Designing an antibody against a Microbulbifer LprI family protein

The target is a lysozyme inhibitor LprI family protein from Microbulbifer, or possibly one domain of it. The site is a mostly helical surface with a short loop, mixing basic side chains with hydrophobic ones.

Target sequence: MKVLWWLVLLLTYSLVGIDYDWNKWQEQCNPEERTQLELNKCAHQQFLLSDSELNDTYKLILRSLRPEQQQQLRAEQGLWLKARDSKCRAQADDEAAGGSIWPMLYELCRASVTQHRTQELRDWKS

Starting antibody Fv: VH: EVKLEESGGGLVQPGGSMKLSCAASGFAFSPFFMDWVRQSPEKGLEWVAEIADKEFDYAIHYAESVKGRFTVSRDDSKSSVYLQMNSLRAEDTGIYYCSGANSEYWGQGTLVTVSA VL: QVVLTQSPGIMSASPGEKVTITCSASSSGDRMYWFQQKPGTSPKLWIYSTNTLASGVPARFRGSGSGTSYSLTISRMEAEDAATYYCQQFNIDYITFGGGTKLEIK

The predicted pose of the binder on its target:
């Protein structure tokens, strides 16, 4: 029963275009051996780690830019942050049938989108 | 015209304290990180401290050589950054610059001499 | 922490001579910044993002490099180019400077 539900999550997340690293999910959160509450907390922790890495990368790129480009990047990042949370809320609403899984889907979406943005900023530097 | 003006340097004995100020004008101060950089003949340019802007919660970082002895602060309403230096040592002697906008703007520097 | 090693520490060049100053980083990075400083003045941003000249910098200056190896080159030395040159990198929680290269005119 836990295994079947976990496989459904894998399939649905891939189909909606969120490219989350499911191998990392299994390694970091061990979903076959955790309750839904524990999985929600683990997903939130994955987001916090991704958010910390984004903030470090954003700071480094921002400090490498001329003042005019800094102002542009600050505005873009501010808009991006609002859009991330909106998008992930909408996606979690679409995927959750209701109940206790919603926080996990929200946080995994946020972690994945945040990791993608971090790479976009690194490529900007290059 | 962008200006950064350091003040507060002078002669101080080892173990003493001193506070440096940097007043900024000619640019929007508040959205920029500010740094203190010092210079001596022995070490050349040496980064001392960073204070971030509000977006980064005014996060502060220090060079290891000054950690625990120096305190950086800023006042956005006065477009100013400060460096409180305590427990001064001979090796702290040098010209202290404030620097902003990713090292694009520099003040003229203020001389700090730590000598008995 | 990343360490920037400049070479040489001091050099002299005759007018018209090609000058190359190097900066070696202890770990790989993407960009290098260069500052010119003359006695009694503040450092001036000279080259940013490895190879882009700051406003007002003569076209005889050139920056290059990647990874751990960067250089500042003057194609034809002029008397006004005599100064100390510093390389610099931004890091997440600190800034690193090289030790400087004092360039003198013969």
């Amino acid at each position: 029963m836990k295994v079947l539900w976990w496989l459904v999550l894998l399939l649905t997340y891939s189909l909606v275009g969120i490219d989350y690293d499911w191998n990392k999910w299994q390694e970091q959160c061990n979903p076959e051996e955790r309750t839904q509450l524990e999985l929600n907390k683990c997903a939130h922790q994955q987001f916090l780690l991704s958010d910390s890495e984004l903030n470090d990368t954003y700071k480094l790129i921002l400090r490498s830019l001329r003042p005019e480009q800094q102002q542009q990047l600050r505005a873009e990042q501010g808009l991006w942050l609002k859009a991330r949370d909106s998008k992930c809320r909408a996606q979690a609403d679409d995927e959750a049938a209701g109940g206790s899984i919603w926080p996990m889907l929200y946080e995994l979406c946020r972690a994945s989108v945040t990791q993608h943005r971090t790479q976009e900023l690194r490529d900007w530097k290059s | 015209e962008v200006k950064l003006e350091e003040s507060g340097g002078g002669l101080v004995q080892p173990g003493g304290s001193m506070k440096l100020s940097c007043a900024a004008s000619g640019f929007a101060f508040s959205p920029f990180f500010m740094d203190w950089v010092r210079q001596s003949p022995e070490k050349g340019l040496e980064w001392v401290a960073e204070i971030a802007d509000k977006e980064f919660d005014y996060a502060i970082h220090y060079a290891e050589s000054v950690k625990g002895r120096f305190t950086v602060s800023r006042d956005d309403s006065k477009s100013s950054v400060y460096l409180q230096m305590n427990s001064l040592r001979a090796e702290d002697t040098g010209i202290y610059y404030c620097s902003g906008a990713n090292s694009e703007y520099w003040g003229q520097g203020t001389l700090v001499t730590v000598s008995a | 922490q990343v360490v920037l090693t400049q070479s040489p520490g001091i050099m002299s060049a005759s007018p018209g001579e090609k000058v190359t100053i190097t900066c070696s980083a202890s770990s790989s990075g993407d960009r290098m910044y260069w500052f010119q400083q003359k006695p009694g003045t503040s450092p001036k941003l000279w080259i940013y993002s490895t190879n882009t000249l700051a406003s007002g910098v003569p076209a005889r200056f050139r920056g290059s490099g990647s990874g751990t190896s960067y250089s500042l080159t003057i194609s034809r030395m002029e008397a006004e180019d005599a100064a100390t040159y510093y390389c610099q990198q931004f890091n997440i929680d600190y800034i690193t400077f090289g030790g400087g290269t004092k360039l003198e005119i013969k």

Nothing here is measured: structures and outcomes alike come from computer prediction. H: and L: mark the antibody's heavy and light chains, each numbered sequentially, and unprefixed residues belong to the target. Each trial edits the template, the best design so far.

1. The first trial is H:E104Y/H:Y105W/L:I92V. In CDR-H3, H:E104 salt-bridges R66 and touches P67, which H:Y105 only grazes; in CDR-L3, L:I92 rests on D56 and L60. The variant scores above the starting design and becomes the template. H:Y104 lies against R66 and P67, H:W105 settles onto P67, and L:V92 keeps the isoleucine's contacts. Broader aromatic cover of the proline may outweigh the lost salt bridge.

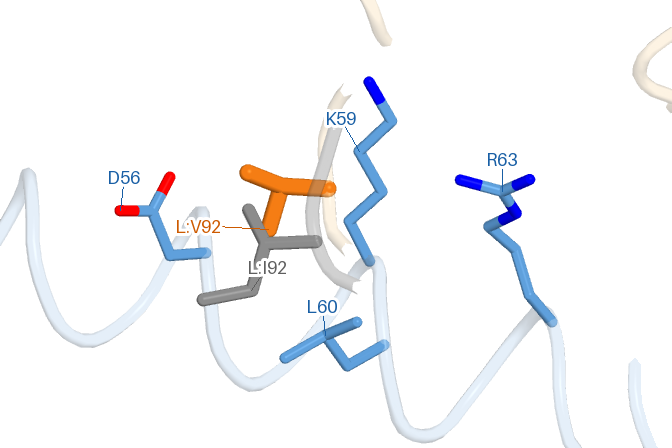
L:I92V beside D56, K59, L60 and R63, with the old side chain gray, the new one orange and the target's residues blue. Only one of the repeated predictions is pictured each time, with dashes for its possible hydrogen bonds; some don't hold up in repeat predictions, and the text doesn't count them.

2. H:F33I/L:D93N changes a CDR-H1 ring lying against K59 and R63, and a CDR-L3 aspartate that now only brushes R63. The pair is predicted to improve binding, and both edits carry forward. H:I33 touches only K59, L:N93 hydrogen-bonds to that lysine, and H:E50 regains a salt bridge to it that disappeared in trial 1. A better-surrounded K59 is a plausible explanation.

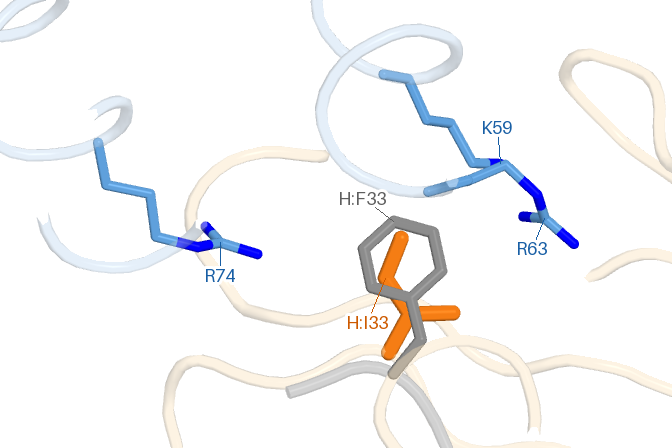
H:F33I with K59, R63 and R74.

3. Next comes H:I33F/H:D53V/L:F90I. H:I33 touches K59, H:D53 in CDR-H2 pairs with R74, and L:F90 in CDR-L3 covers L60, R63 and S64. This scores below the template. The restored phenylalanine reaches R63 again, but H:V53 hardly meets R74, L:I90 keeps only R63, and H:E50 loses K59. Giving up salt bridges to this basic surface probably hurts.

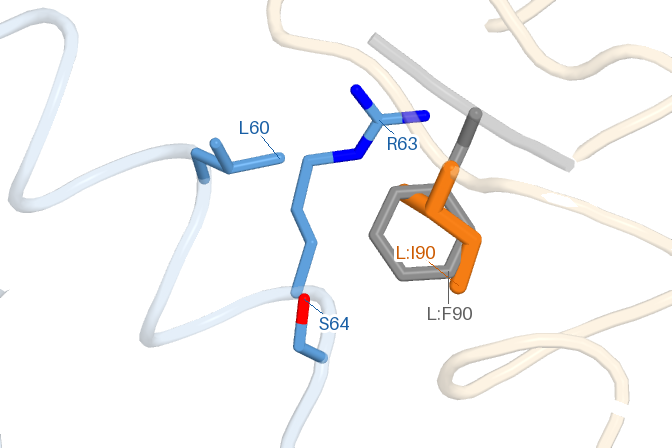
L:F90I with L60, R63 and S64.

4. H:F56I/L:V92P/L:I95P alters a CDR-H2 ring resting on Y58, K59 and L62, a valine whose backbone hydrogen-bonds to K59 and R63, and an isoleucine skimming R63. The result scores far below the template. H:I56 shifts to N55 and Y58, and neither proline holds a steady contact. Proline lacks a backbone NH and restricts loop shape, so CDR-L3 may no longer fit.

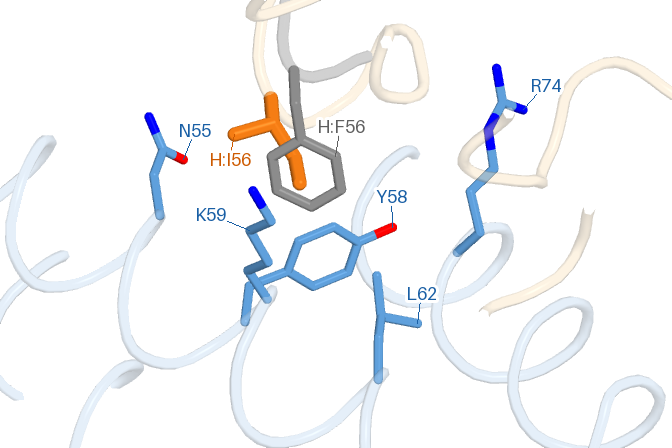
H:F56I with N55, Y58, K59 and L62.

5. In H:N102D/H:Y104F/L:Y33H, the outgoing H:N102 hydrogen-bonds to R63, H:Y104 lies along R66 and P67, and L:Y33 in CDR-L1 bonds to the S64 backbone. The variant scores about level with the template, which stays. H:D102 salt-bridges R63 and H:F104 adds L65, while L:H33 merely rests on S64 and L:F90 slips off L60 and S64. Gains and losses may cancel.

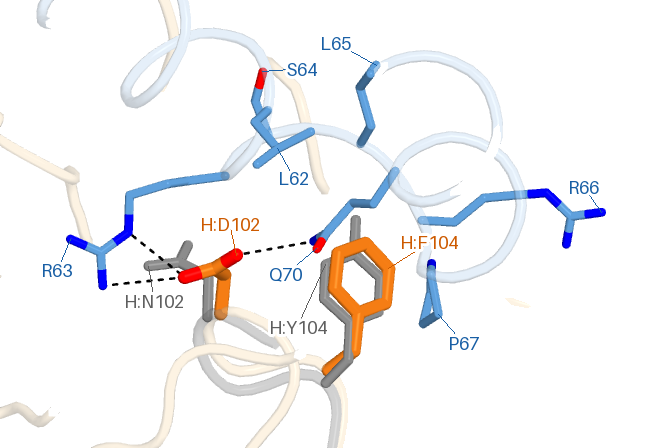
H:Y104F and H:N102D with R63, L65, R66, P67 and Q70.

6. H:F56L/H:W105Y shrinks the side chain on Y58, K59 and L62, and the one on P67. Together the edits are predicted to impair binding severely. H:L56 lets go of L62, H:Y105 still reaches P67, and the light chain loses contacts with S64 and K59. Thinner packing at two separate spots could be responsible, though neither edit is tested alone.

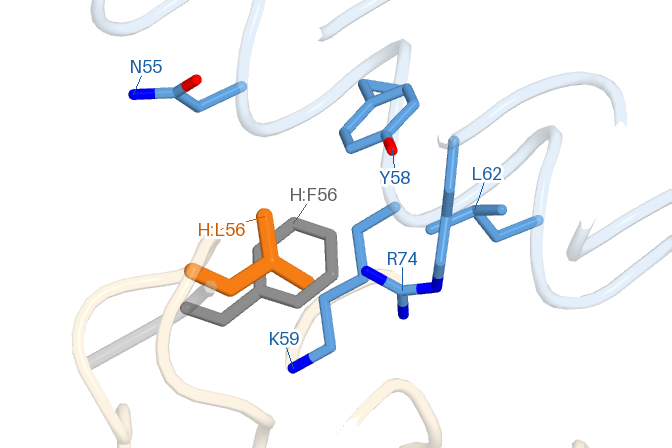
H:F56L with Y58, K59 and L62.

7. H:E55L/H:F56L/L:V92L installs three leucines. H:E55 in CDR-H2 hydrogen-bonds to Y58 and salt-bridges R74, H:F56 covers Y58, K59 and L62, and L:V92 touches D56 and K59. This scores above the template and replaces it. H:L55 nestles among Y58, R74, Q77 and L81, H:L56 meets N55, Y58 and K59, and L:L92 adds L60. The patch around Y58 and L81 seems to suit a hydrophobic partner. H:F56L also appears in trial 6, so the accompanying edits evidently matter.

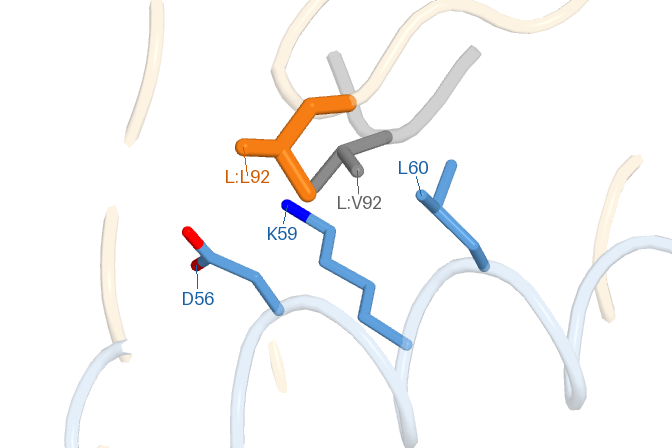
L:V92L with D56, K59 and L60.

8. H:F32T/H:L55Q/L:L92K puts polar residues in place of a CDR-H1 ring on P67, Q70 and Q71, the leucine between Y58 and L81, and the leucine on D56, K59 and L60. Predicted binding is greatly impaired. H:Q55 hydrogen-bonds to Y58 and R74, and L:K92 pairs with D56, but they abandon L81 and L60, while H:T32 only grazes R74. The new polar bonds apparently cannot repay the lost packing.

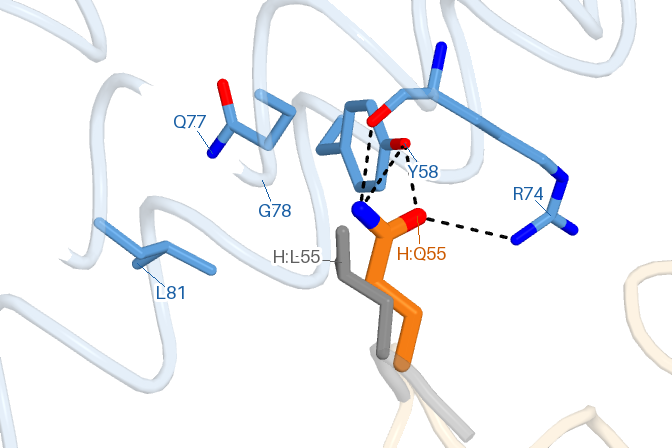
H:L55Q with Y58, R74, Q77 and L81.

9. With H:L55Y/H:Y104N/L:F90H, the same CDR-H2 leucine changes, as do the tyrosine now spanning L65, R66 and P67 and the phenylalanine on R63. The design scores below the template. H:Y55 hydrogen-bonds to N55 and Q77 but misses L81, H:N104 retains only P67, and L:H90 stays on R63. Reduced hydrophobic cover is again a likely cause.

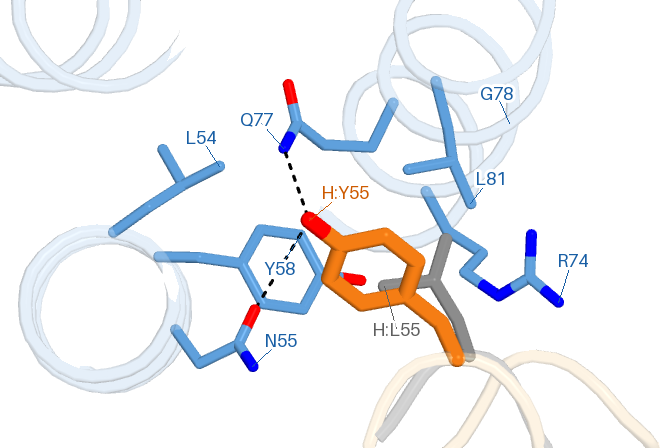
H:L55Y with N55, Y58, R74, Q77 and L81.

10. H:E50D/H:L55T/L:Y48D shortens the CDR-H2 glutamate bridging K59 and R63, the leucine between Y58 and L81, and a framework tyrosine against R66. The combination is predicted to impair binding. H:D50 keeps its bridges, L:D48 forms one with R66, and H:T55 holds Y58, R74 and L81 but not Q77. Light-chain hydrogen bonds to R63 vanish, which may outweigh the added charge pairing.

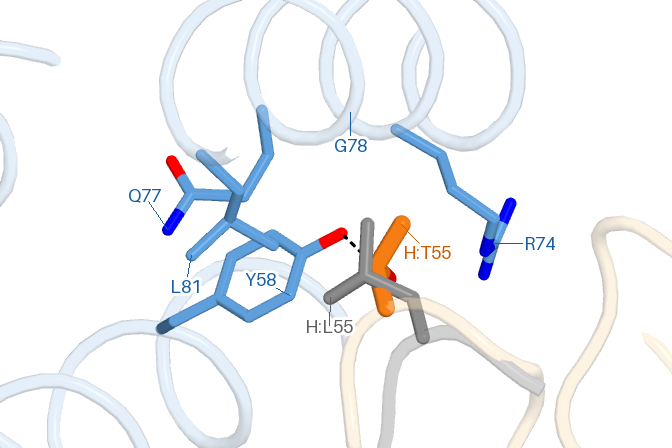
H:L55T with Y58, R74, Q77 and L81.

11. H:L55M/L:R31F/L:F90D edits H:L55 again, along with a CDR-L1 arginine that hydrogen-bonds to S64 near the like-charged K125, and the ring on R63. It scores far below the template. H:M55 trades L81 for G78, L:F31 leaves S64 for K125, and L:D90 salt-bridges R63. Neighboring contacts with K59 and R63 drop away, suggesting that the central fit loosens.

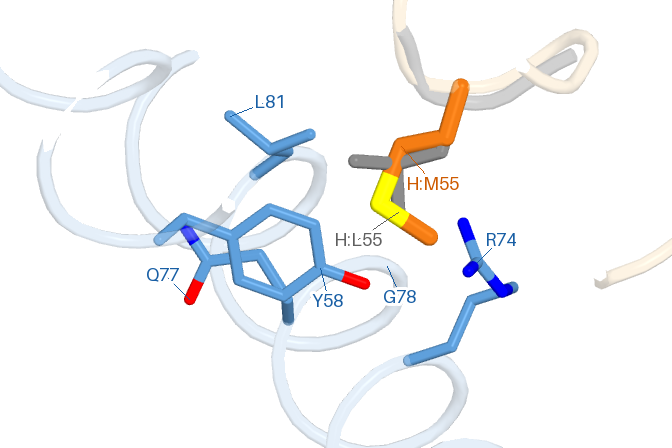
H:L55M with Y58, R74, Q77, G78 and L81.

12. H:D53N/H:Y104L/L:F90H replaces the acid paired with R74, the ring over L65, R66 and P67, and the ring on R63. The variant scores far below the template. The prediction yields no reliable binding arrangement, so contacts cannot explain the result.

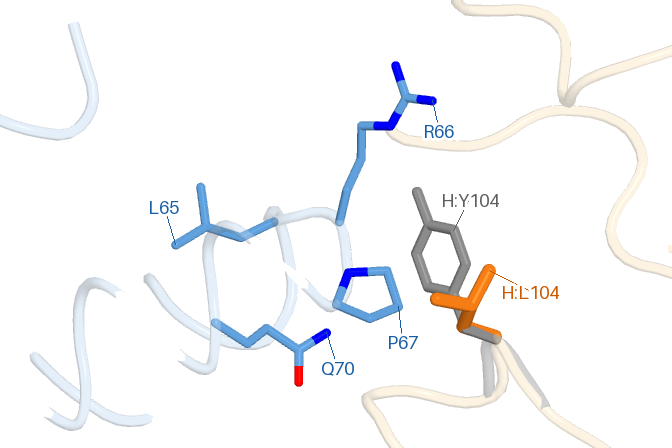
H:Y104L with L65, R66, P67 and Q70, the variant overlaid on the template's pose.

13. H:A101V/H:Y104F stays within CDR-H3, where H:A101 touches P67 and bonds to Q70 through its backbone, and H:Y104 spans L65 to P67. A large impairment of binding is predicted. H:V101 loses the Q70 bond, H:F104 leaves L65, and H:F32 comes off P67. Since H:Y104F was part of the neutral trial 5, crowding by valine is the likelier culprit, though unproven.

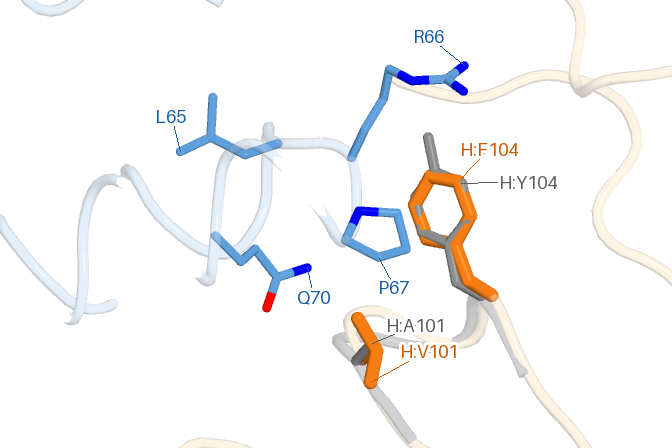
H:Y104F and H:A101V with L65, R66, P67 and Q70.

14. In H:E50F/L:Y33R/L:Y48F, the glutamate bridges K59 and R63, L:Y33 now bonds to the R63 backbone, and L:Y48 leans on R66. This set scores far below the template. L:R33 keeps the backbone bond and L:F48 touches S64 and R66, but H:F50 scarcely reaches R63. Removing an acid and adding an arginine probably suits this basic patch poorly.

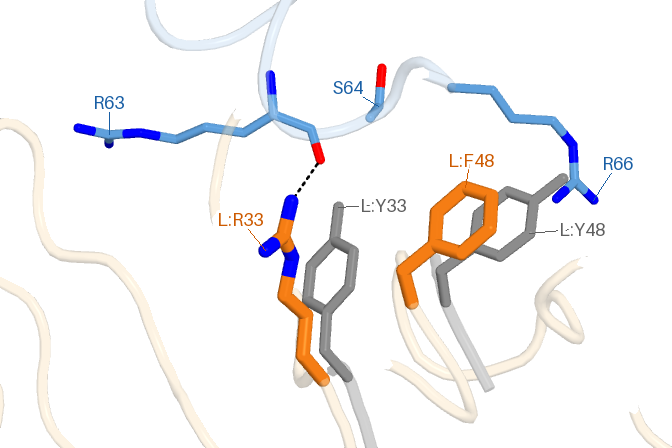
L:Y48F and L:Y33R with R63, S64 and R66.

The best design comes from trial 7 and scores far above the start, with a confidently predicted interface. Its net edits are H:F33I/H:E55L/H:F56L/H:E104Y/H:Y105W/L:I92L/L:D93N.

Final sequence: VH: EVKLEESGGGLVQPGGSMKLSCAASGFAFSPFIMDWVRQSPEKGLEWVAEIADKLLDYAIHYAESVKGRFTVSRDDSKSSVYLQMNSLRAEDTGIYYCSGANSYWWGQGTLVTVSA VL: QVVLTQSPGIMSASPGEKVTITCSASSSGDRMYWFQQKPGTSPKLWIYSTNTLASGVPARFRGSGSGTSYSLTISRMEAEDAATYYCQQFNLNYITFGGGTKLEIK

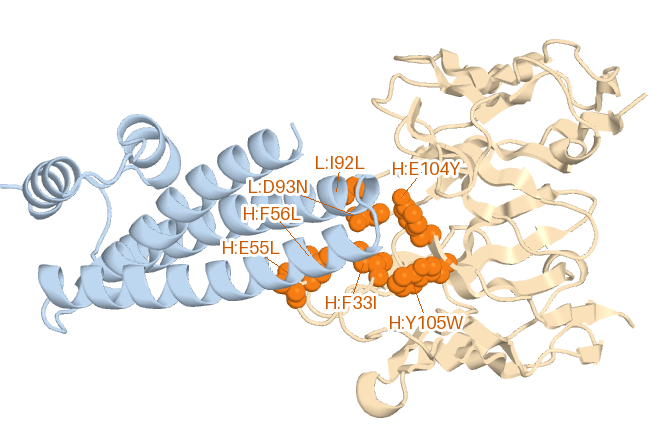
The final complex, target pale blue and antibody pale orange, with side chains that differ from the start as orange spheres.

Because edits come in groups, preferences at single positions remain inferences. The predictions favor acids at H:50, facing K59 and R63, and at H:53, facing R74, with hydrogen-bonding side chains at H:102 and L:93. Around these they favor hydrophobic packing: leucine at H:55 against Y58 and L81, leucine at L:92 against L60, aromatics at H:32, H:104 and H:105 around P67, and phenylalanine at L:90 on R63. A small residue seems preferable at H:101. They argue against prolines at L:92 and L:95, removing the central acids, and trading good packing for extra polar bonds.